Designing a minibinder against an NADPH-dependent FMN reductase-like protein

The target is an NADPH-dependent FMN reductase-like domain-containing protein from Lactobacillales.

Target sequence: MKFVNATHRNENDKRVFLNASKNVGGKTSLMAKDFFGNLTYQQVNLADYDIPQVGKGTREYDQVWNQVKNADVLLIGTPIYWSDVSGYLKTFMDHLDVNDDLKGADFYVIAQGMAIDQSEAVNTIYGSLSHFASRFGMHFVGIASNEKEVAQLNEQLQ

Starting binder sequence: SIEYTPEELEVLKKEFEYQKEEGYTDEEILDNLAETYEYFKEKGFDFPPELLEIYKKYKEGNNN

All structures and outcomes here are computed predictions, untested by experiment.

Round 1 makes the replacement Q19L in the binder's first helix, where Gln19 rests against target Tyr81. The predicted effect on binding is strongly detrimental, and the starting design remains the parent, the sequence on which further replacements are made. The variant cannot be placed reliably on the target. Leucine is close to glutamine in size but cannot form side-chain hydrogen bonds, so polarity may matter here.

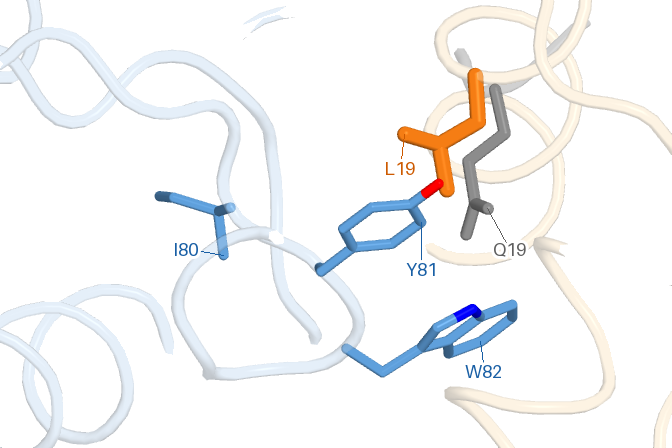
Q19L beside target Ile80, Tyr81 and Trp82, with the old side chain gray, the new one orange and target residues blue. Only one of the repeated predictions is pictured each time, with dashes for its possible hydrogen bonds; the text follows the consensus of the predictions, so the two can differ.

Round 2 combines Y18F and Y24W. Binder Tyr18, in the first helix, lies against target Pro79, Tyr81, Gly113 and Met114 and hydrogen bonds to Gln112; binder Tyr24, in the following loop, touches target Lys22 and Tyr81. Given this pair, the binder is predicted to bind better, and the variant becomes the parent. Phe18 fills much the same site without the hydrogen bonds, while Trp24 keeps the old packing, reaches target Tyr88 and hydrogen bonds to target Tyr81. The hydroxyl at 18 appears dispensable, although either replacement could supply the gain.

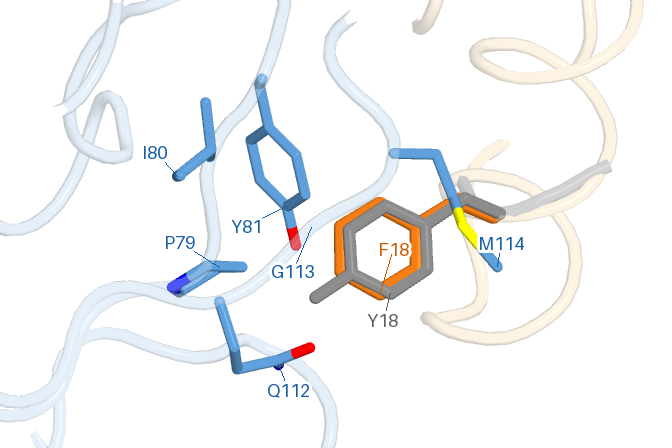
Y18F among target Pro79, Tyr81, Gln112, Gly113 and Met114.

Round 3 introduces L33Y and Y39Q into the second helix, where binder Leu33 contacts target Trp82 and binder Tyr39 contacts target Lys90. Binding is predicted to weaken greatly, so the parent stands. No dependable bound arrangement emerges. A bulky tyrosine may crowd the target tryptophan, but the two effects cannot be separated.

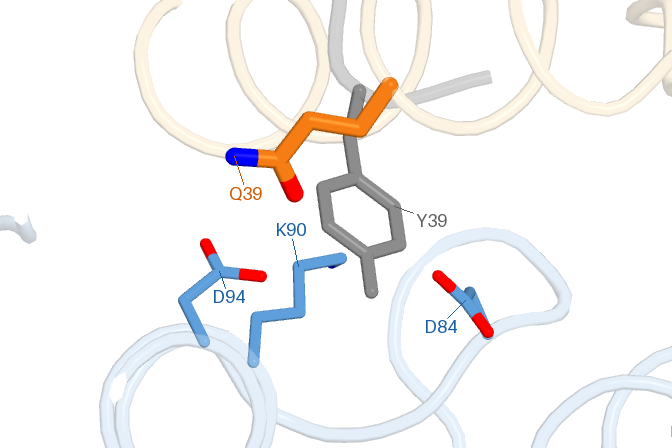
Y39Q, overlaid on the parent complex, near target Asp84, Lys90 and Asp94.

Round 4 pairs Q19L with E22Q. Both original residues lean on target Tyr81, and binder Glu22 also hydrogen bonds to it and to target Ser21. The computed change in binding is a large decrease, and the pair is dropped. The binder's position is uncertain. Since Q19L was already damaging in the starting design, this says little about E22Q.

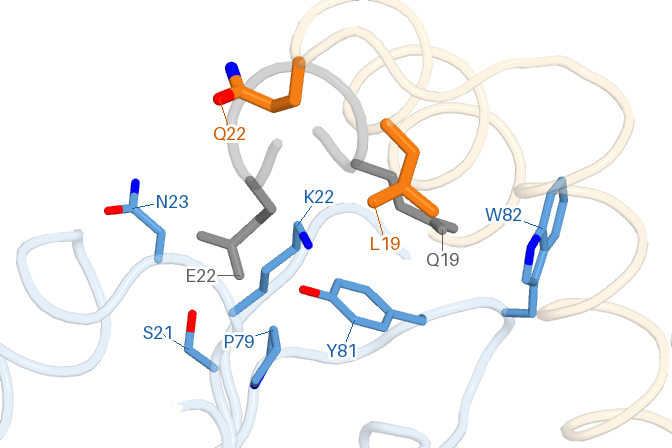
E22Q and Q19L, overlaid on the parent complex, near target Ser21, Lys22 and Tyr81.

Round 5 tests E15Q with N32L. Binder Glu15, in the first helix, lies against target Trp82 and hydrogen bonds to its backbone, whereas binder Asn32, in the second, only grazes target Tyr81 and Trp82. Adding these replacements is expected to make binding much weaker, and neither is kept. There is no trustworthy complex from which to assign a cause.

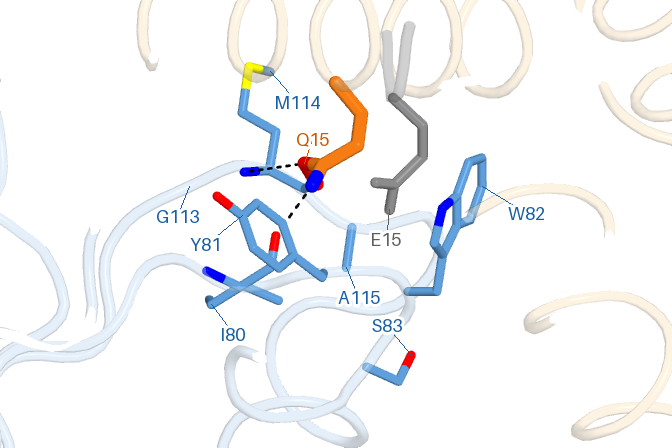
E15Q, from the pair with N32L, near target Ile80, Tyr81, Trp82 and Met114.

Round 6 makes E15Q alone, again altering the binder's contact with target Trp82. The modelled effect on binding is strongly detrimental, so the parent keeps Glu15. Yet Gln15 hydrogen bonds to the backbone of target Ile80, Trp82 and Met114, and further contacts appear elsewhere. These contacts do not explain the loss. The negative charge may matter, and a busier interface need not be a better one.

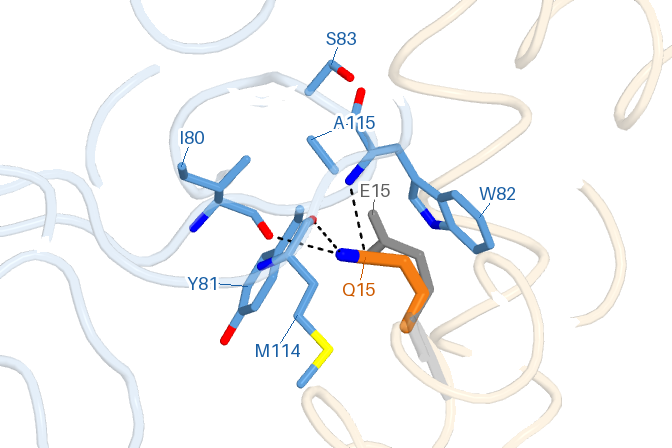
E15Q alone, near target Ile80, Tyr81, Trp82 and Met114.

Round 7 combines E22Y and Y39F. Binder Glu22 hydrogen bonds to target Ser21 and Tyr81, and binder Tyr39 lies along target Lys90. With these replacements the binder is predicted to bind far worse, and the parent is unchanged. The variant finds no convincing placement. An aromatic ring may fit poorly in the polar site at 22, though the missing hydroxyl at 39 could contribute.

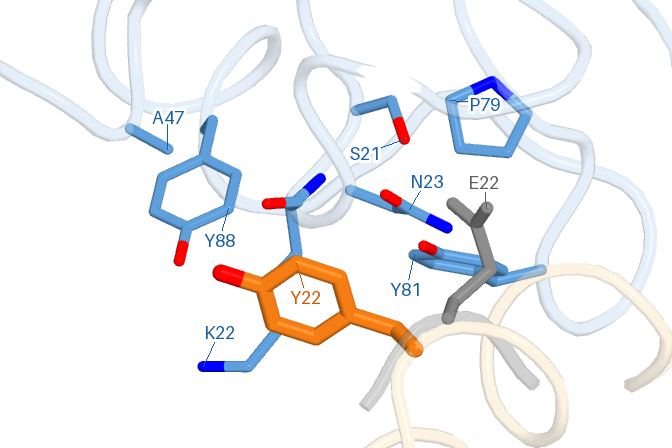
E22Y, overlaid on the parent complex, near target Ser21, Lys22, Asn23 and Tyr81.

Round 8 makes E17K and F18L in the first helix. Binder Glu17 has no lasting contact with the target, while Phe18 nestles among target Pro79, Tyr81, Gln112 and Gly113. If both are introduced, predicted binding weakens sharply, so they are discarded. The bound geometry is unresolved. Leucine may fail to cover the surface that a flat ring covers, but the neighboring charge reversal cannot be excluded.

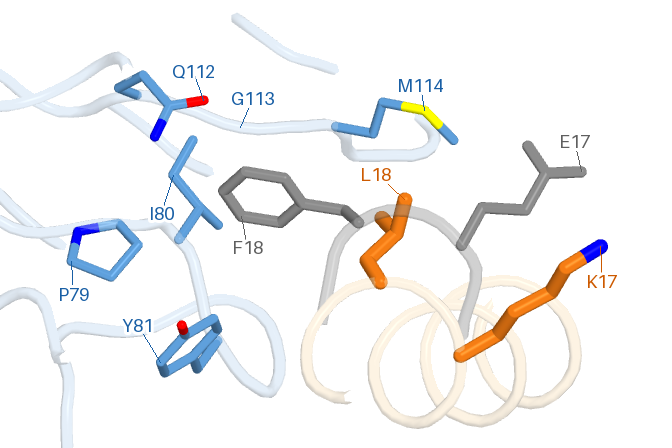
F18L and E17K with target Pro79, Tyr81, Gln112 and Gly113.

Round 9 pairs T36I with E50D. Binder Thr36, in the second helix, hydrogen bonds to target Lys90, and binder Glu50, in the third, sits near the similarly charged target Glu120. The predicted change in binding is a steep decrease, and the parent stays. No reliable complex is obtained. Because E50D preserves the charge, the exchange of a hydroxyl for hydrophobic bulk at 36 is a plausible cause, though an unproven one.

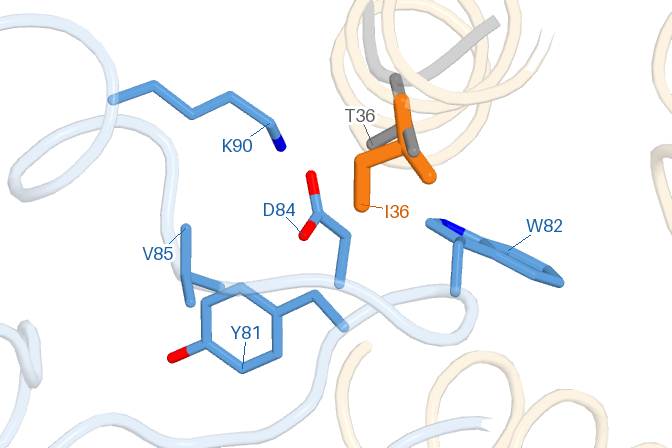
T36I, overlaid on the parent complex, near target Trp82, Asp84 and Lys90.

Round 10 makes T36S, removing a methyl group from the binder residue that hydrogen bonds to target Lys90. This is expected to make binding much tighter, and the variant becomes the parent. Ser36 now hydrogen bonds to the backbone of target Trp82 and touches target Asp84. Binder Tyr39 and Phe40 gain contact with target Asp84 and Ser83, respectively, although binder Lys43 loses a salt bridge to target Asp94. The smaller side chain probably lets the helix settle against this target loop.

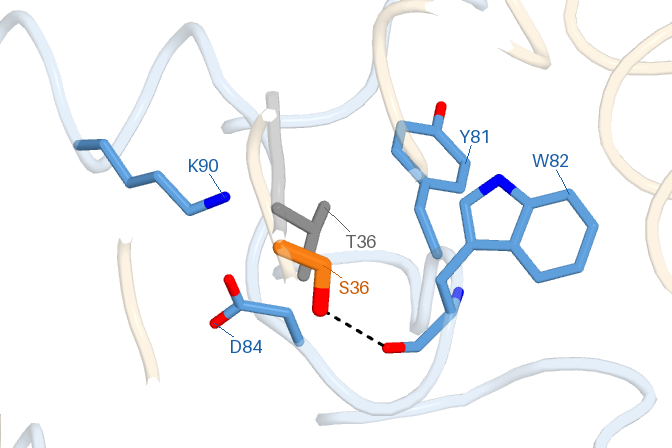
T36S beside target Tyr81, Trp82, Asp84 and Lys90.

Round 11 tests E22I, replacing the binder glutamate that hydrogen bonds to target Ser21 and Tyr81. The computed effect on binding is severely detrimental, and Glu22 is retained. The binder has no well-defined position on the target. Isoleucine is branched and nonpolar, which suggests that hydrophobic packing cannot substitute for the polar contacts here.

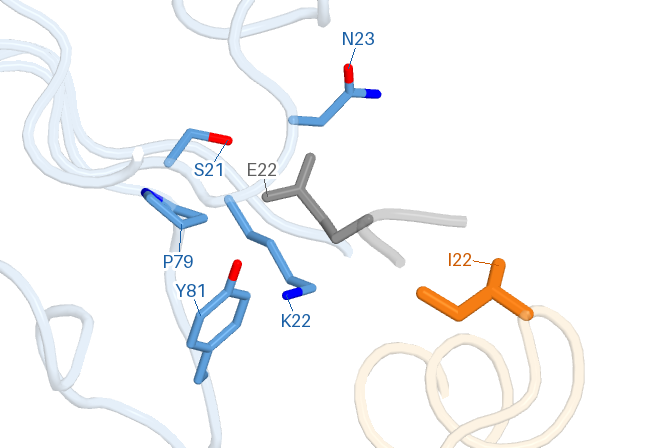
E22I, overlaid on the parent complex, near target Ser21, Lys22 and Tyr81.

Round 12 combines W24H and Y39S. Binder Trp24 touches target Lys22, Tyr81 and Tyr88, with a hydrogen bond to Tyr81; binder Tyr39 touches target Asp84 and Lys90, with a hydrogen bond to Ser128. Given both, the binder is expected to bind better, and this is the new parent. His24 gives up target Tyr88 but keeps the other interactions, while Ser39 hydrogen bonds to target Asp84 and still meets Lys90.

Nearby, target Lys22 gains a hydrogen bond to the backbone of binder Gly23 and a salt bridge with binder Glu28, and binder Lys43 takes over the bond to target Ser128. Smaller polar side chains may give their neighbors room to engage, but the credit belongs to the pair.

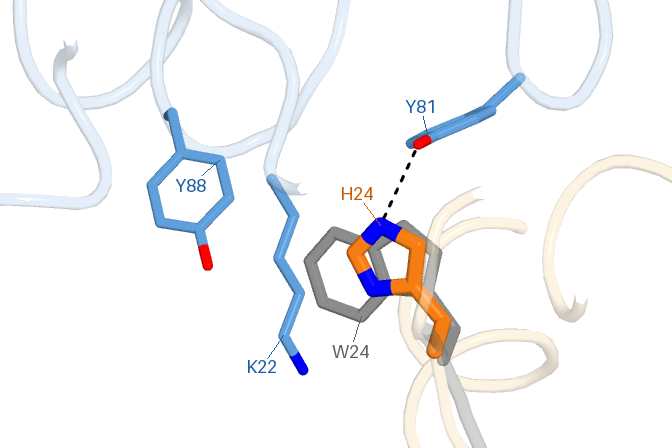
W24H beside target Lys22, Tyr81 and Tyr88.

Round 13 makes V11L and E35D. Binder Val11, in the first helix, contacts target Ile116, and binder Glu35, in the second, brushes target Asp84, Gly87 and Lys90. With these introduced, binding is predicted to weaken, and the parent stands. Leu11 adds contact with target Trp82, while Asp35 stays at the margin. The contacts offer no clear explanation.

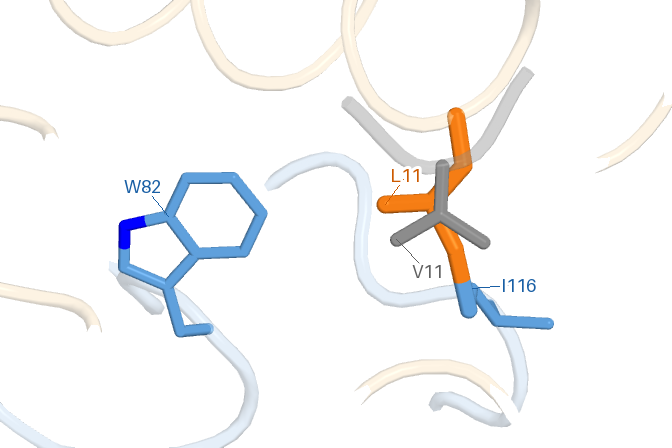
V11L beside target Trp82 and Ile116.

Round 14 tests L33K, at the binder leucine that rests on target Trp82. The modelled change in binding is a large decrease, so Leu33 stays. No credible bound structure results. Placing a charge against the tryptophan, where it would be partly shielded from water, is probably costly. A preference for leucine's nonpolar shape would also fit round 3.

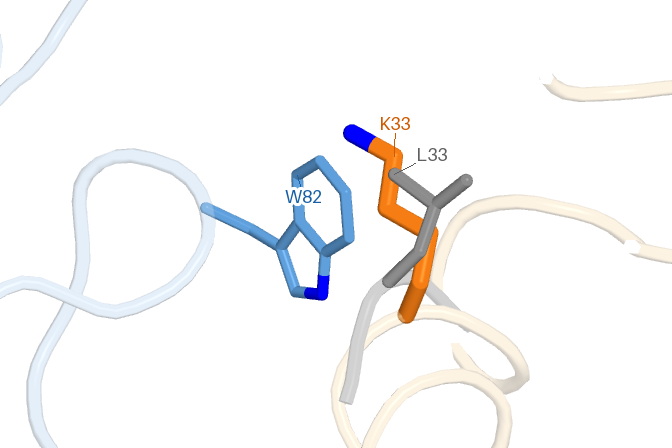
L33K beside target Trp82.

Round 15 combines E35V and S36V. Binder Glu35 only skims the target, while Ser36 hydrogen bonds to the backbone of target Trp82. Adding the valines is predicted to make binding much weaker, and neither is carried forward. Val35 meets target Lys90 and Val36 meets target Trp82 and Asp84, but the backbone hydrogen bond disappears, as does the bond from binder Ser39 to target Asp84. With rounds 9 and 10, this suggests that 36 needs both small size and a hydroxyl, though E35V may share the blame.

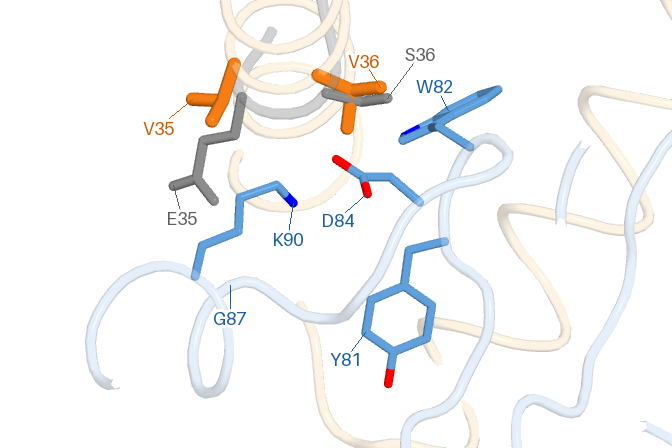
S36V and E35V near target Trp82, Asp84, Gly87 and Lys90.

Round 16 makes E22S. In this parent, binder Glu22 hydrogen bonds to target Ser21 and lies against target Tyr81. The predicted effect on binding is detrimental, and the parent is kept. Ser22 hydrogen bonds to target Tyr81 but loses both the packing and the link to Ser21. The penalty is milder than for isoleucine, suggesting that polarity helps and that glutamate's reach or charge adds more.

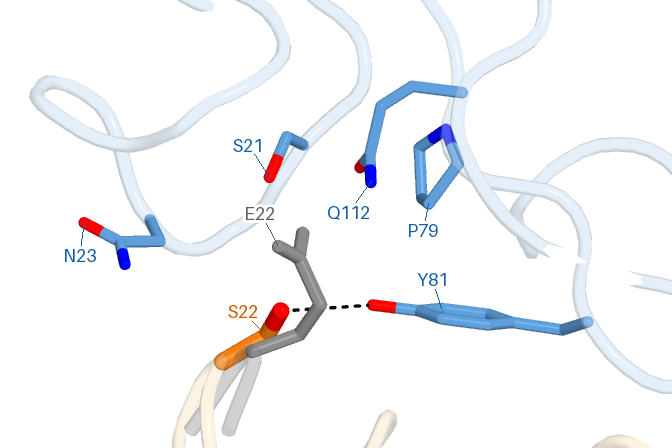
E22S near target Ser21, Asn23 and Tyr81.

The best design is the parent established in round 12. It carries Y18F, Y24H, T36S and Y39S relative to the start, is predicted to bind far better, and has a confidently modelled interface.

Final binder sequence: SIEYTPEELEVLKKEFEFQKEEGHTDEEILDNLAESYESFKEKGFDFPPELLEIYKKYKEGNNN

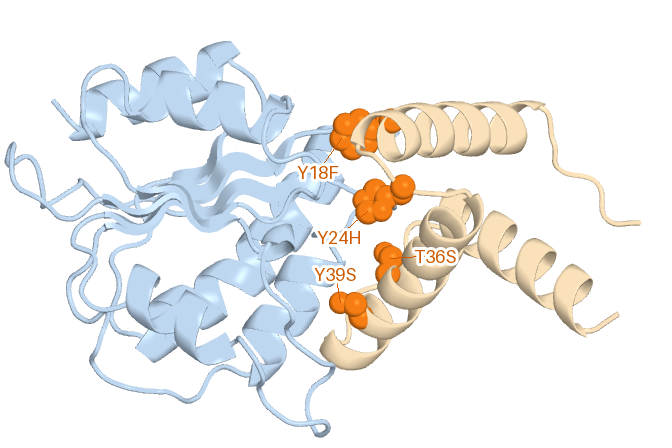
The final complex, with the target pale blue, the binder pale orange and side chains that differ from the start as orange spheres.

The predictions favor a binder that surrounds Tyr81 and Trp82 of the target loop. Binder Phe16, Ile29, Leu33 and Leu51 give the tryptophan a hydrophobic seat, while Glu15 and a small hydroxyl-bearing residue, Ser36, hydrogen bond to its backbone. Around the target tyrosine, the favored binder residues are an aromatic ring at 18, glutamine at 19, glutamate at 22 and a hydrogen-bonding ring at 24. At the edges, binder Glu28 pairs with target Lys22, and binder Ser39 with target Asp84.

Single replacements predict weaker binding from glutamine at binder position 15, leucine at 19, isoleucine or serine at 22, and lysine at 33. Paired replacements warn, less certainly, against leucine at 18, tyrosine at 33 and branched hydrophobic residues at 36.